# Redesigning an antibody Fv against a Corynebacterium durum ATP-binding protein

The target was an ATP-binding protein from Corynebacterium durum, possibly a single domain of it: MIGENPIIVVDLKEKSMDIRIGFVDSGRELAITGVERVSGVSVSQQSEAVALIDGAMENDAAVVEFTDNKGRRYLVRSKQIAFVEVDNDTPRTVGFAG

The starting antibody Fv was: VH: EVQLVESGGGLVQPGGSLRLSCAASEFPIKFRRLSWVRQAPGKGLEWVSVIGFLDETDYADSVKGRFTISRDNSKNTLYLQMNSLRAEDTGVYYCARNKGRRFGYWGQGTLVTVSS VL: DIQMTQSPSSLSASVGDRVTITCQASQDIGDYLNWYQQKPGKAPKLLIFDATRLQTGVPSRFSASGSGTDFTFTISSLQPEDIATYYCHQGYSLPTTFGQGTRLEIK

Co-folded model of the target and the binder:
């Protein structure tokens, strides 16, 4: 433990885990910015979110739930998902109309 | 290609214990639904246990309290700890990776014989 | 628990024959019904899932139908390599259960 230096954890406040979901039989997407939890599990790394979503889709979980940093909960039917993109960057677009 | 390889089977007396292992290759087992399914000699298939993608577990009534399913993600290995073994536990034990509500990938099995 | 009953328990047929196996669930399981093939000394192999859907790489001579409680599995033209035991399996609820199996032999 370094007493005079604060422990510098990776500065996550400049990063946003953004998840974009495409749906079967639709050209529309759902974009969720600032995702903190997936199906009740706190996710801090892309690899965790990816593994969790992939496992849920493979095992026919009825719903994959995303919780953003404002506490909003998005319940997405796993069978309706065509693709998922996970990105550790700032929000990409404002006002995207789908 | 996806592979599941079971090991740890053998001959054991009633009341004994065995731990079965299922080594997975070409995929990480973290967040996967994985099952044990057994088959007594000359008999049909019987589901034994499942570990879900969030580590929730469930067991067939015939083994509940005696068997424990677990995994070690760092070794990419699924386990079945079998205690208080009985003659009716004799059979080939298959490790399976679930694909939804079905068993999409199977190992070749390991034989457990419980006999005096 | 959901009981799965297969008919017949064993079956002998000639190459080229149409083979039909039935499976009945003790309660409505929707389309959560799968069919597996197990050749002697080998692990089971998934052939059909969700009652009617053919697994990738499975020959088109295999098919299945049904929903609810009554399900049928068909081999349209039996081949020598189809010697196996066939199992139906309900994925509707735990404990997930299998039929007792149908042993298929070539005359």
């Amino acid at each position: 433990m370094i007493g005079e230096n604060p422990i510098i954890v990776v500065d996550l406040k400049e990063k946003s885990m953004d998840i974009r979901i495409g749906f079967v039989d639709s050209g529309r997407e759902l974009a969720i910015t600032g995702v903190e939890r997936v199906s009740g599990v706190s996710v801090s790394q892309q690899s965790e979110a990816v593994a969790l979503i992939d496992g849920a889709m493979e095992n026919d979980a009825a719903v994959v739930e995303f919780t953003d940093n404002k506490g909003r909960r998005y319940l997405v039917r796993s069978k309706q998902i065509a693709f998922v993109e996970v990105d550790n960057d700032t929000p990409r677009t404002v006002g995207f109309a789908g | 290609e996806v592979q599941l390889v079971e090991s740890g089977g053998g001959l054991v007396q009633p009341g004994g214990s065995l731990r079965l292992s299922c080594a997975a290759s070409e995929f990480p087992i973290k967040f996967r639904r994985l099952s044990w399914v057994r088959q007594a000699p000359g008999k049909g298939l019987e589901w034994v246990s499942v570990i879900g993608f969030l580590d929730e577990t469930d067991y067939a009534d015939s083994v509940k309290g005696r068997f424990t399913i677990s995994r070690d993600n760092s070794k990419n290995t699924l386990y079945l700890q079998m205690n208080s073994l009985r003659a009716e536990d004799t059979g080939v034990y298959y490790c399976a990776r679930n694909k939804g509500r079905r068993f999409g990938y199977w190992g070749q099995g390991t034989l457990v014989t419980v006999s005096s | 628990d959901i009981q799965m009953t297969q008919s017949p328990s064993s079956l002998s047929a000639s190459v080229g024959d149409r083979v039909t196996i039935t499976c009945q669930a003790s309660q409505d399981i929707g389309d959560y019904l799968n069919w597996y093939q197990q050749k002697p000394g080998k692990a089971p192999k998934l052939l059909i899932f969700d009652a009617t859907r053919l697994q990738t790489g499975v020959p088109s001579r295999f098919s299945a139908s049904g929903s609810g409680t009554d399900f049928t599995f068909t081999i349209s033209s039996l081949q020598p390599e189809d010697i196996a035991t066939y199992y139906c399996h309900q994925g509707y609820s735990l404990p997930t259960t299998f039929g007792q199996g149908t042993r298929l032999e070539i005359k």

The site comprised target helix residues E48, A51, L52, D54, G55, A56, E58 and N59, together with loop residues S39, V41, D60 and A61. Numbering is sequential along each chain and follows no antibody scheme.

All structures here were computed, and every binding outcome was judged from those models rather than measured. Each design was built on the best design so far and compared with it.

## 1. Heavy-chain F31K

F31K was predicted to render the binder less potent at binding the target. It exchanged an aromatic ring in CDR-H1 for a flexible, positive side chain. Neither this design nor the starting antibody could be placed reliably on the target, so no contact explained the decline. F31 stayed.

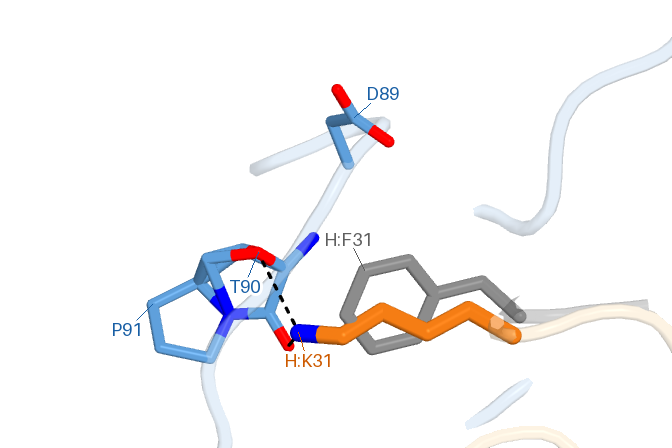
Heavy-chain F31K with target D89, T90 and P91, the old binder laid onto the new pose, showing the old side chain in gray, the new in orange and target residues in blue. Here and below, any dashes link polar atoms that lie close in one sampled model; the description keeps to bonds found in a majority of the models.

## 2. Heavy-chain R33L/K99F

With R33L/K99F, the binder ended up binding worse in the prediction. Positive residues in CDR-H1 and CDR-H3 both became hydrophobic. Losing charge might be costly beside an acidic site, but the binding mode remained uncertain, and both replacements were dropped.

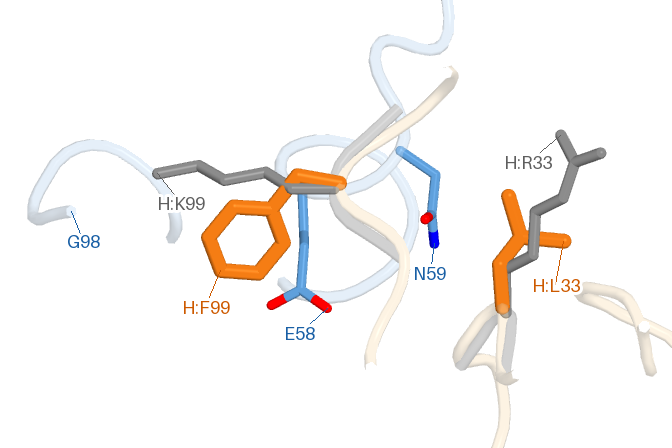
Heavy-chain R33L/K99F with target E58, N59 and G98, the old binder laid onto the new pose.

## 3. Heavy-chain G100L/Y105H

G100L/Y105H appeared detrimental to predicted binding. The pair put a branched side chain on a CDR-H3 glycine and shrank a nearby aromatic residue. Again there were no dependable contacts to interpret, and the starting antibody remained the best design so far.

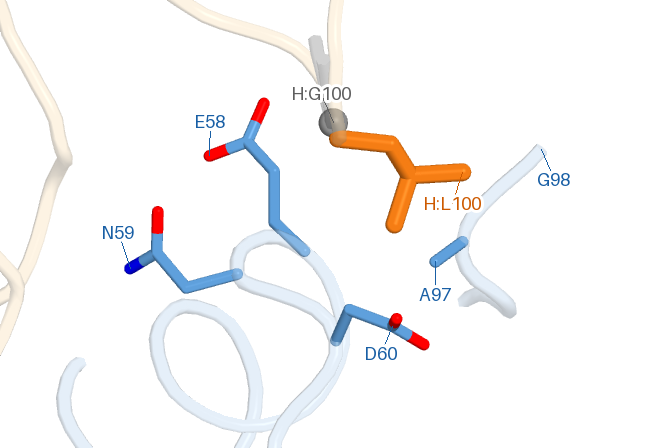
Heavy-chain G100L with target E58, N59 and D60, the old binder laid onto the new pose.

## 4. Heavy-chain F31Y/F53Y

F31Y/F53Y rendered the binder more potent in the model. Each replacement added only a hydroxyl, yet a well-defined complex emerged. In CDR-H1, Y31 hydrogen-bonded to target E48 and lay against E48, A51 and L52. In CDR-H2, Y53 covered target G55, A56 and A61.

Such small residues leave room for a ring to approach closely, while a tyrosine hydroxyl can donate to a carboxylate. The design did not separate the two contributions, and both tyrosines were carried forward.

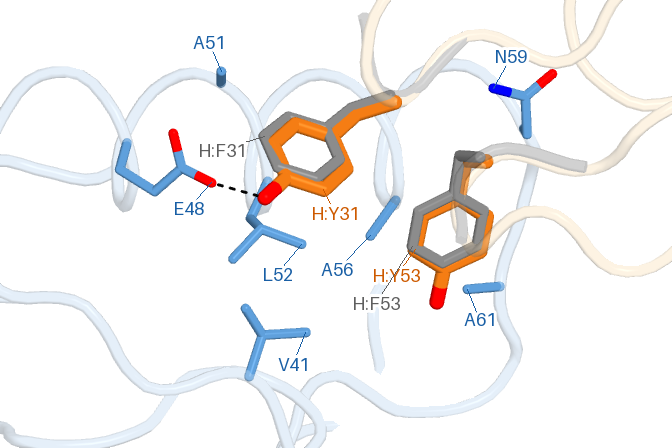
Heavy-chain F31Y/F53Y with target E48, A51, L52, A56 and A61.

## 5. Heavy-chain Y31P/L54Y

After Y31P/L54Y, the binder was expected to bind far worse. The complex lost its definition. Proline could supply neither Y31's hydrogen bond to target E48 nor its aromatic surface. L54 in CDR-H2 had only grazed target S39, V41 and L52, and tyrosine may have been too bulky there. Either change could have been responsible, and neither was kept.

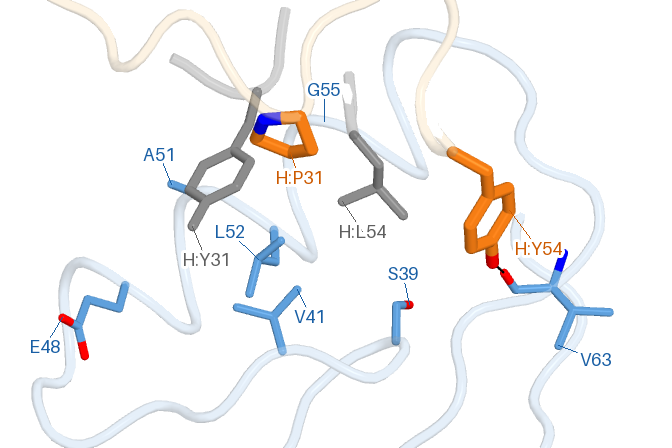
Heavy-chain Y31P/L54Y with target S39, V41, E48, A51 and L52.

## 6. Heavy-chain R33L/Y53F

R33L/Y53F appeared strongly detrimental to modelled binding. R33 had rested against target N59, and Y53 against target G55, A56 and A61; afterwards, no reliable arrangement was found. Leucine offers nothing polar to an asparagine, and phenylalanine lacks the tyrosine hydroxyl, although no hydrogen bond had been assigned to that group. The cause stayed unresolved, and the pair was discarded.

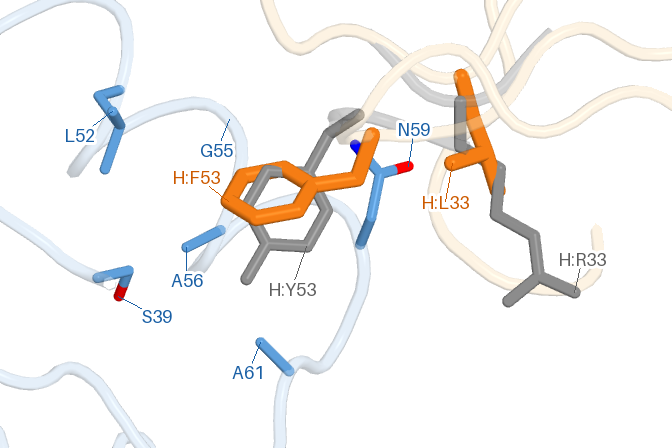
Heavy-chain R33L/Y53F with target G55, A56, N59 and A61.

## 7. Heavy-chain L54R

L54R rendered the binder far less potent in the prediction. Leucine had made only glancing contact with target S39, V41 and L52, yet this replacement alone left the docking uncertain. A long, charged side chain probably suited that largely nonpolar patch poorly. Since design 5 also enlarged this residue, limited space was another possibility. L54 stayed.

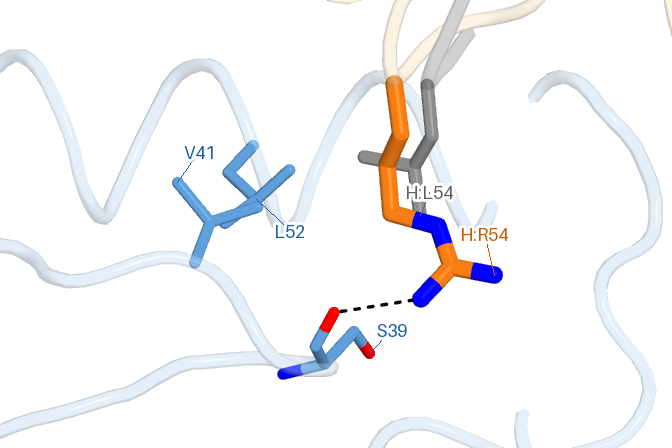
Heavy-chain L54R with target S39, V41 and L52.

## 8. Heavy-chain R32D/R97K

With R32D/R97K, computed binding ended up much worse. R32 in CDR-H1 had formed salt bridges with target D54 and E58, and R97 in CDR-H3 had also paired with E58. The new design had no settled position. Aspartate would be expected to repel those acids, while lysine kept the charge but lacked arginine's reach and flat guanidinium group. Both arginines were retained.

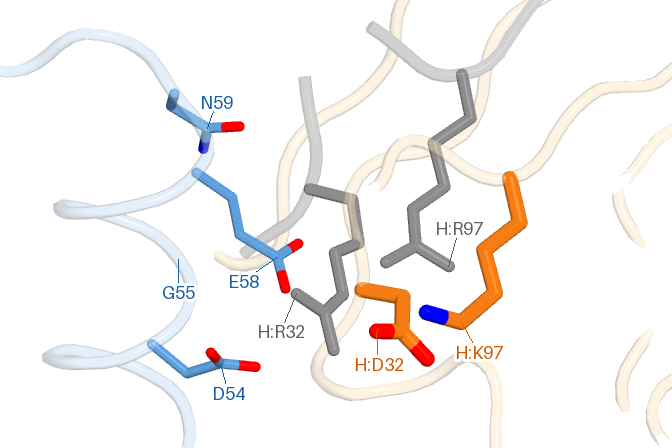
Heavy-chain R32D/R97K with target D54 and E58.

## 9. Heavy-chain R32N/N98R

R32N/N98R appeared very harmful to predicted binding. No convincing complex formed. Asparagine could not reproduce R32's salt bridges to target D54 and E58, and a new arginine at CDR-H3 position 98, where N98 had brushed target E58 and N59, did not rescue the design. Net charge was unchanged, suggesting that its placement mattered. The pair was dropped.

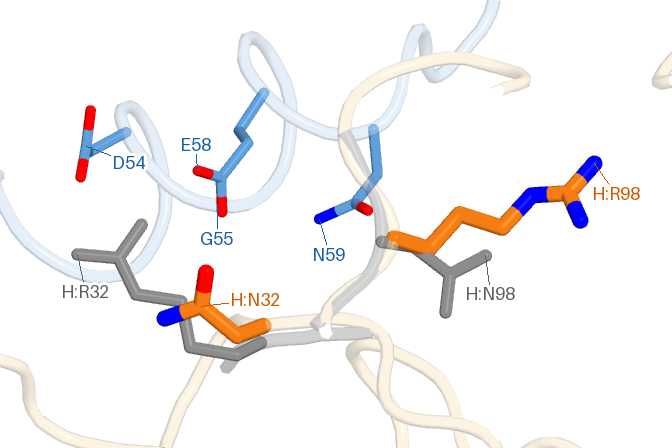
Heavy-chain R32N/N98R with target D54, E58 and N59, the variant laid onto the earlier design's pose.

## 10. Heavy-chain R101H

R101H left the binder neither more nor less potent in the model. At this CDR-H3 position, arginine and histidine both just reached target D60, so there was apparently little to lose in this arrangement. Heavy-chain G100 gained a backbone hydrogen bond to target N59 without a net benefit, and R101 stayed.

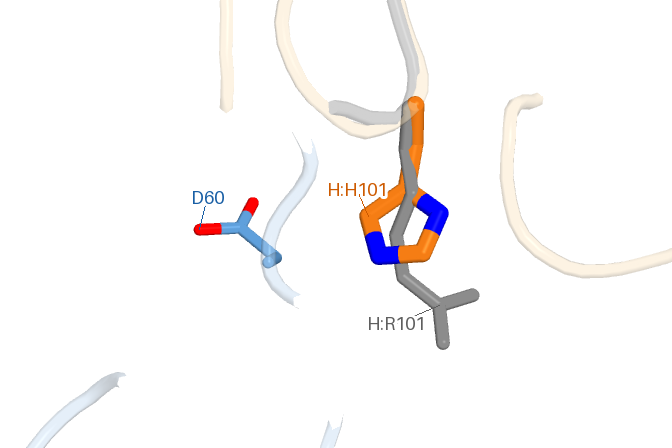
Heavy-chain R101H with target D60.

## 11. Heavy-chain Y31E/R33H/Y53L

As for Y31E/R33H/Y53L, the binder was predicted to end up binding far worse. Its placement became unreliable. Both rings that had covered the target helix were gone, a glutamate replaced the hydrogen-bond donor to target E48, and histidine shortened the side chain beside target N59. Repulsion and lost packing were both plausible causes, and none of the replacements was kept.

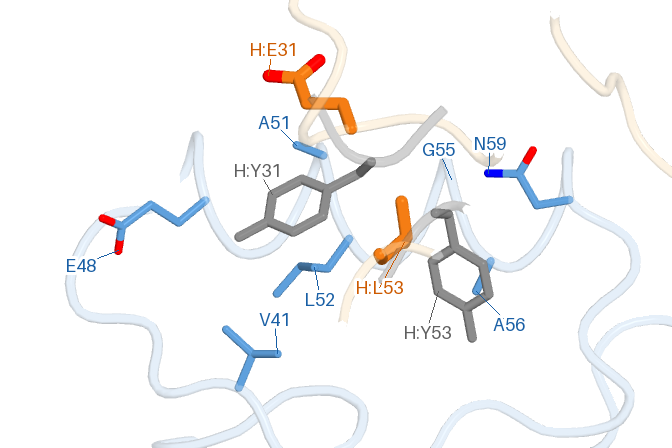
Heavy-chain Y31E/Y53L with target E48, A51, L52, G55 and A56.

## 12. Heavy-chain R32T/G100D

R32T/G100D appeared strongly detrimental in the calculation. The complex was again undefined. Threonine removed the charge that had paired with target D54 and E58. G100 had made a backbone-to-backbone hydrogen bond with target E58, and aspartate there brought negative charge toward target E58 and D60. Both changes probably worked against this acidic surface, and both were rejected.

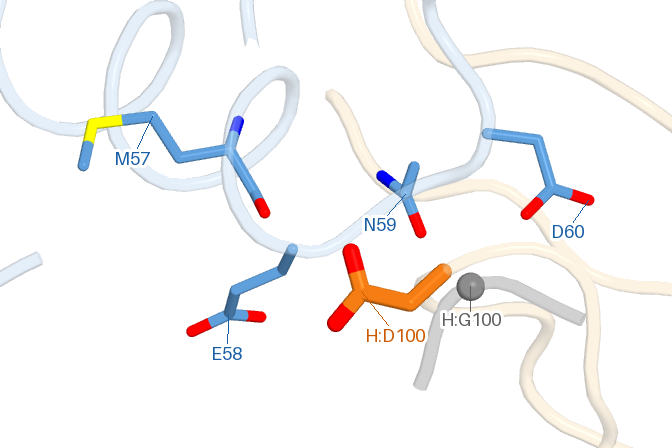
Heavy-chain G100D with target E58, N59 and D60.

## 13. Heavy-chain G100L

G100L was predicted to render the binder more potent. Leucine preserved the backbone hydrogen bond to target E58 and added side-chain contact with target D60. Heavy-chain R32 also gained a hydrogen bond to the backbone of target A51, and the backbone of heavy-chain Y53 gained one to target N59, suggesting a snugger fit overall.

In design 3, the same replacement had come with Y105H and without the two tyrosines, so its effect probably depended on context. L100 was carried forward.

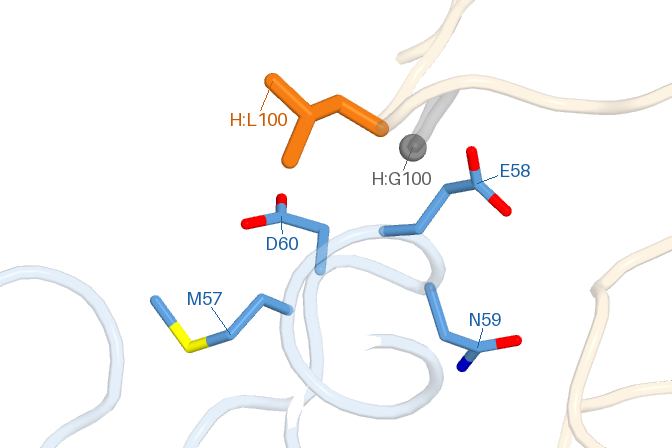
Heavy-chain G100L with target M57, E58, N59 and D60.

## 14. Heavy-chain R33T/G52E with light-chain D31G

With heavy-chain R33T/G52E and light-chain D31G, the binder ended up binding better in the model. R33 had leaned on target N59 and hydrogen-bonded to its backbone; the compact T33 also hydrogen-bonded to N59. CDR-H2 position 52 only skimmed N59 as either residue, and light-chain position 31, in CDR-L1, had no persistent target contact. The backbone bond from heavy-chain Y53 to N59 disappeared.

Threonine may have fitted beside the asparagine more neatly, but no replacement could be credited individually. All three were kept.

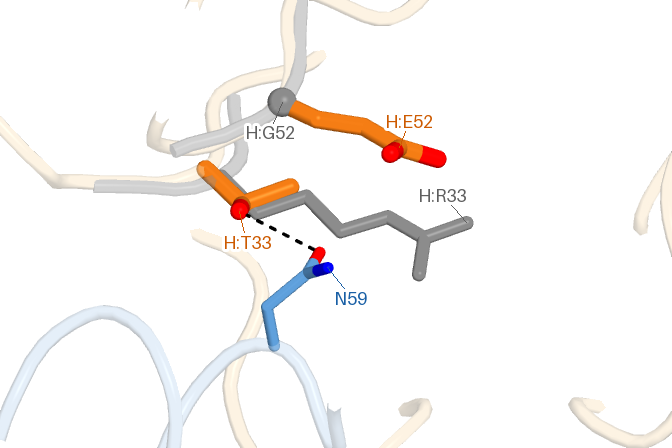
Heavy-chain R33T/G52E with target N59.

## 15. Heavy-chain L100K/R101D

L100K/R101D appeared highly detrimental to predicted binding. K100 retained leucine's backbone bond to target E58 and its contact with target D60. R101, however, had by now settled against D60 in a salt bridge, whereas D101 made no lasting contact. Heavy-chain R32 also lost its bond to the backbone of target A51.

Because histidine had been tolerated at position 101, repulsion from the new aspartate seemed likelier than a strict need for arginine, though K100 could have contributed. Neither was kept.

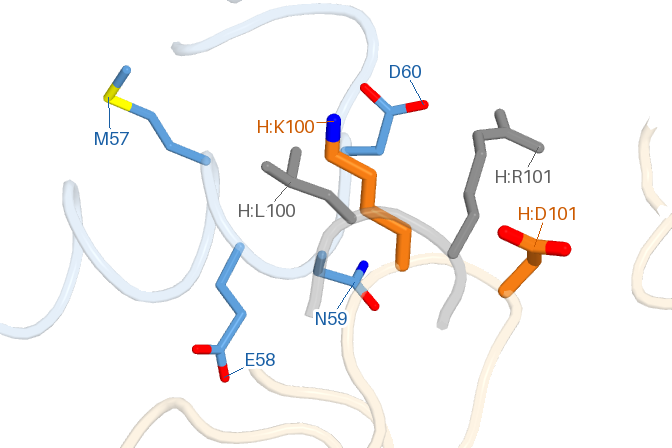
Heavy-chain L100K/R101D with target E58, N59 and D60.

## 16. Heavy-chain L100G with light-chain Y92D

Heavy-chain L100G with light-chain Y92D rendered the binder more potent in the prediction. The restored glycine kept the backbone bond to target E58 but gave up contact with target D60. Heavy-chain R101 lost its salt bridge to D60, and heavy-chain R32 its bond to target A51. Light-chain position 92, in CDR-L3, stayed clear of stable target contact as either residue.

The contacts did not explain the gain. Since leucine had helped alone in design 13, glycine could not simply be called the better residue. Both replacements were carried forward.

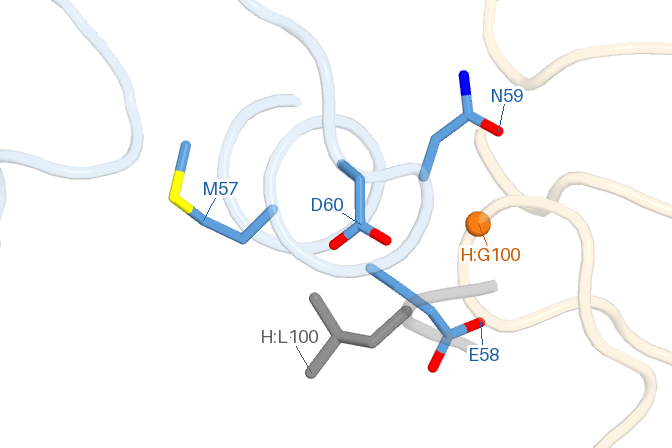
Heavy-chain L100G with target M57, E58, N59 and D60.

## 17. Heavy-chain N98R/R102D

After N98R/R102D, the binder was expected to bind worse. N98 had lightly touched target E58, and R98 merely grazed E58 and N59 without forming a salt bridge. In the same loop, R102 had just reached target D60, while D102 lost that contact. Heavy-chain R101 regained its salt bridge to D60, but this was not enough. Another acid near D60 may have been unfavorable, and the pair was dropped.

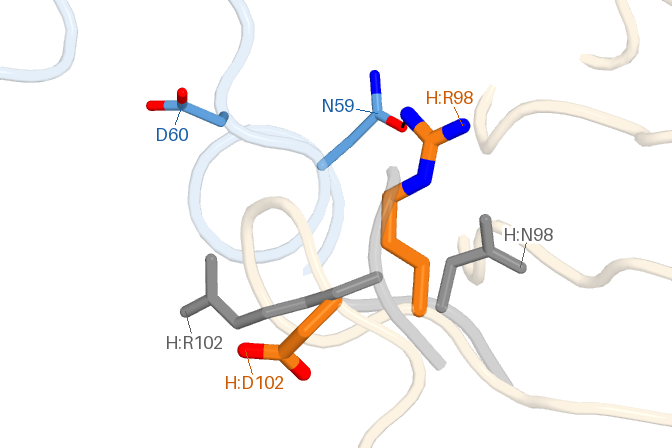
Heavy-chain N98R/R102D with target N59 and D60.

## 18. Heavy-chain R32Y

R32Y appeared severely detrimental to modelled binding. Removing the arginine that bridged target D54 and E58 was enough to leave the complex undefined. This design isolated position 32 and agreed with the earlier paired changes to aspartate, asparagine and threonine. The two target acids seemed to require a positive partner there, and R32 stayed.

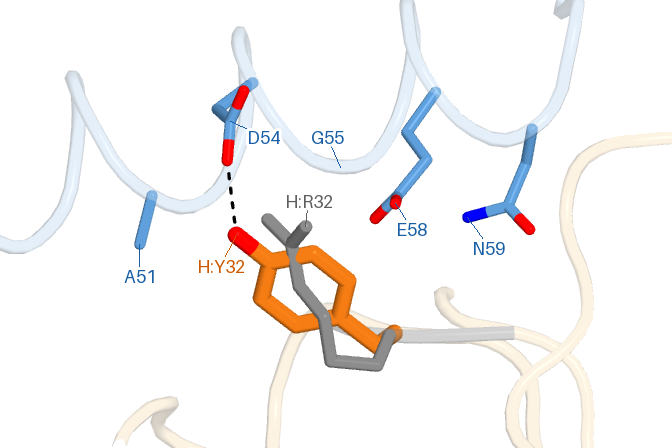
Heavy-chain R32Y with target D54, G55 and E58.

## The resulting antibody

Design 16 was the best overall, with a confidently modelled interface and far better predicted binding than the start. It carried heavy-chain F31Y/R33T/G52E/F53Y and light-chain D31G/Y92D.

Its sequence was: VH: EVQLVESGGGLVQPGGSLRLSCAASEFPIKYRTLSWVRQAPGKGLEWVSVIEYLDETDYADSVKGRFTISRDNSKNTLYLQMNSLRAEDTGVYYCARNKGRRFGYWGQGTLVTVSS VL: DIQMTQSPSSLSASVGDRVTITCQASQDIGGYLNWYQQKPGKAPKLLIFDATRLQTGVPSRFSASGSGTDFTFTISSLQPEDIATYYCHQGDSLPTTFGQGTRLEIK

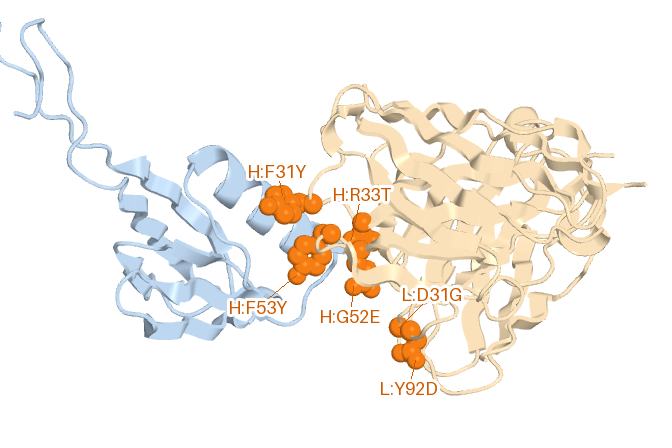
The whole final complex, with the target pale blue, the binder pale orange and side chains that differ from the start as orange spheres.

## What this target wants from a binder

The predictions favored positive heavy-chain residues placed precisely against the acids of the target helix: K30 against E48, R32 against D54 and E58, and R97 against E58. The evidence was strongest for R32; K30 was never varied, and R97 changed only alongside R32.

They also favored heavy-chain tyrosines over the helix's small and hydrophobic residues. Y31 covered target A51 and L52 while hydrogen-bonding to E48, and Y53 spread across target L52, G55, A56, N59 and A61. The small, polar heavy-chain T33 suited target N59. Heavy-chain position 100 reached target E58 through its backbone, with either glycine or leucine serving. Neither light-chain replacement made steady target contact.

The models argued against replacing heavy-chain R32 or putting arginine at heavy-chain position 54, beside target V41 and L52. Less certainly, because these changes came in combinations, they disfavored losing either tyrosine or introducing acids at heavy-chain positions 31, 32 and 100 to 102, close to the target's own carboxylates.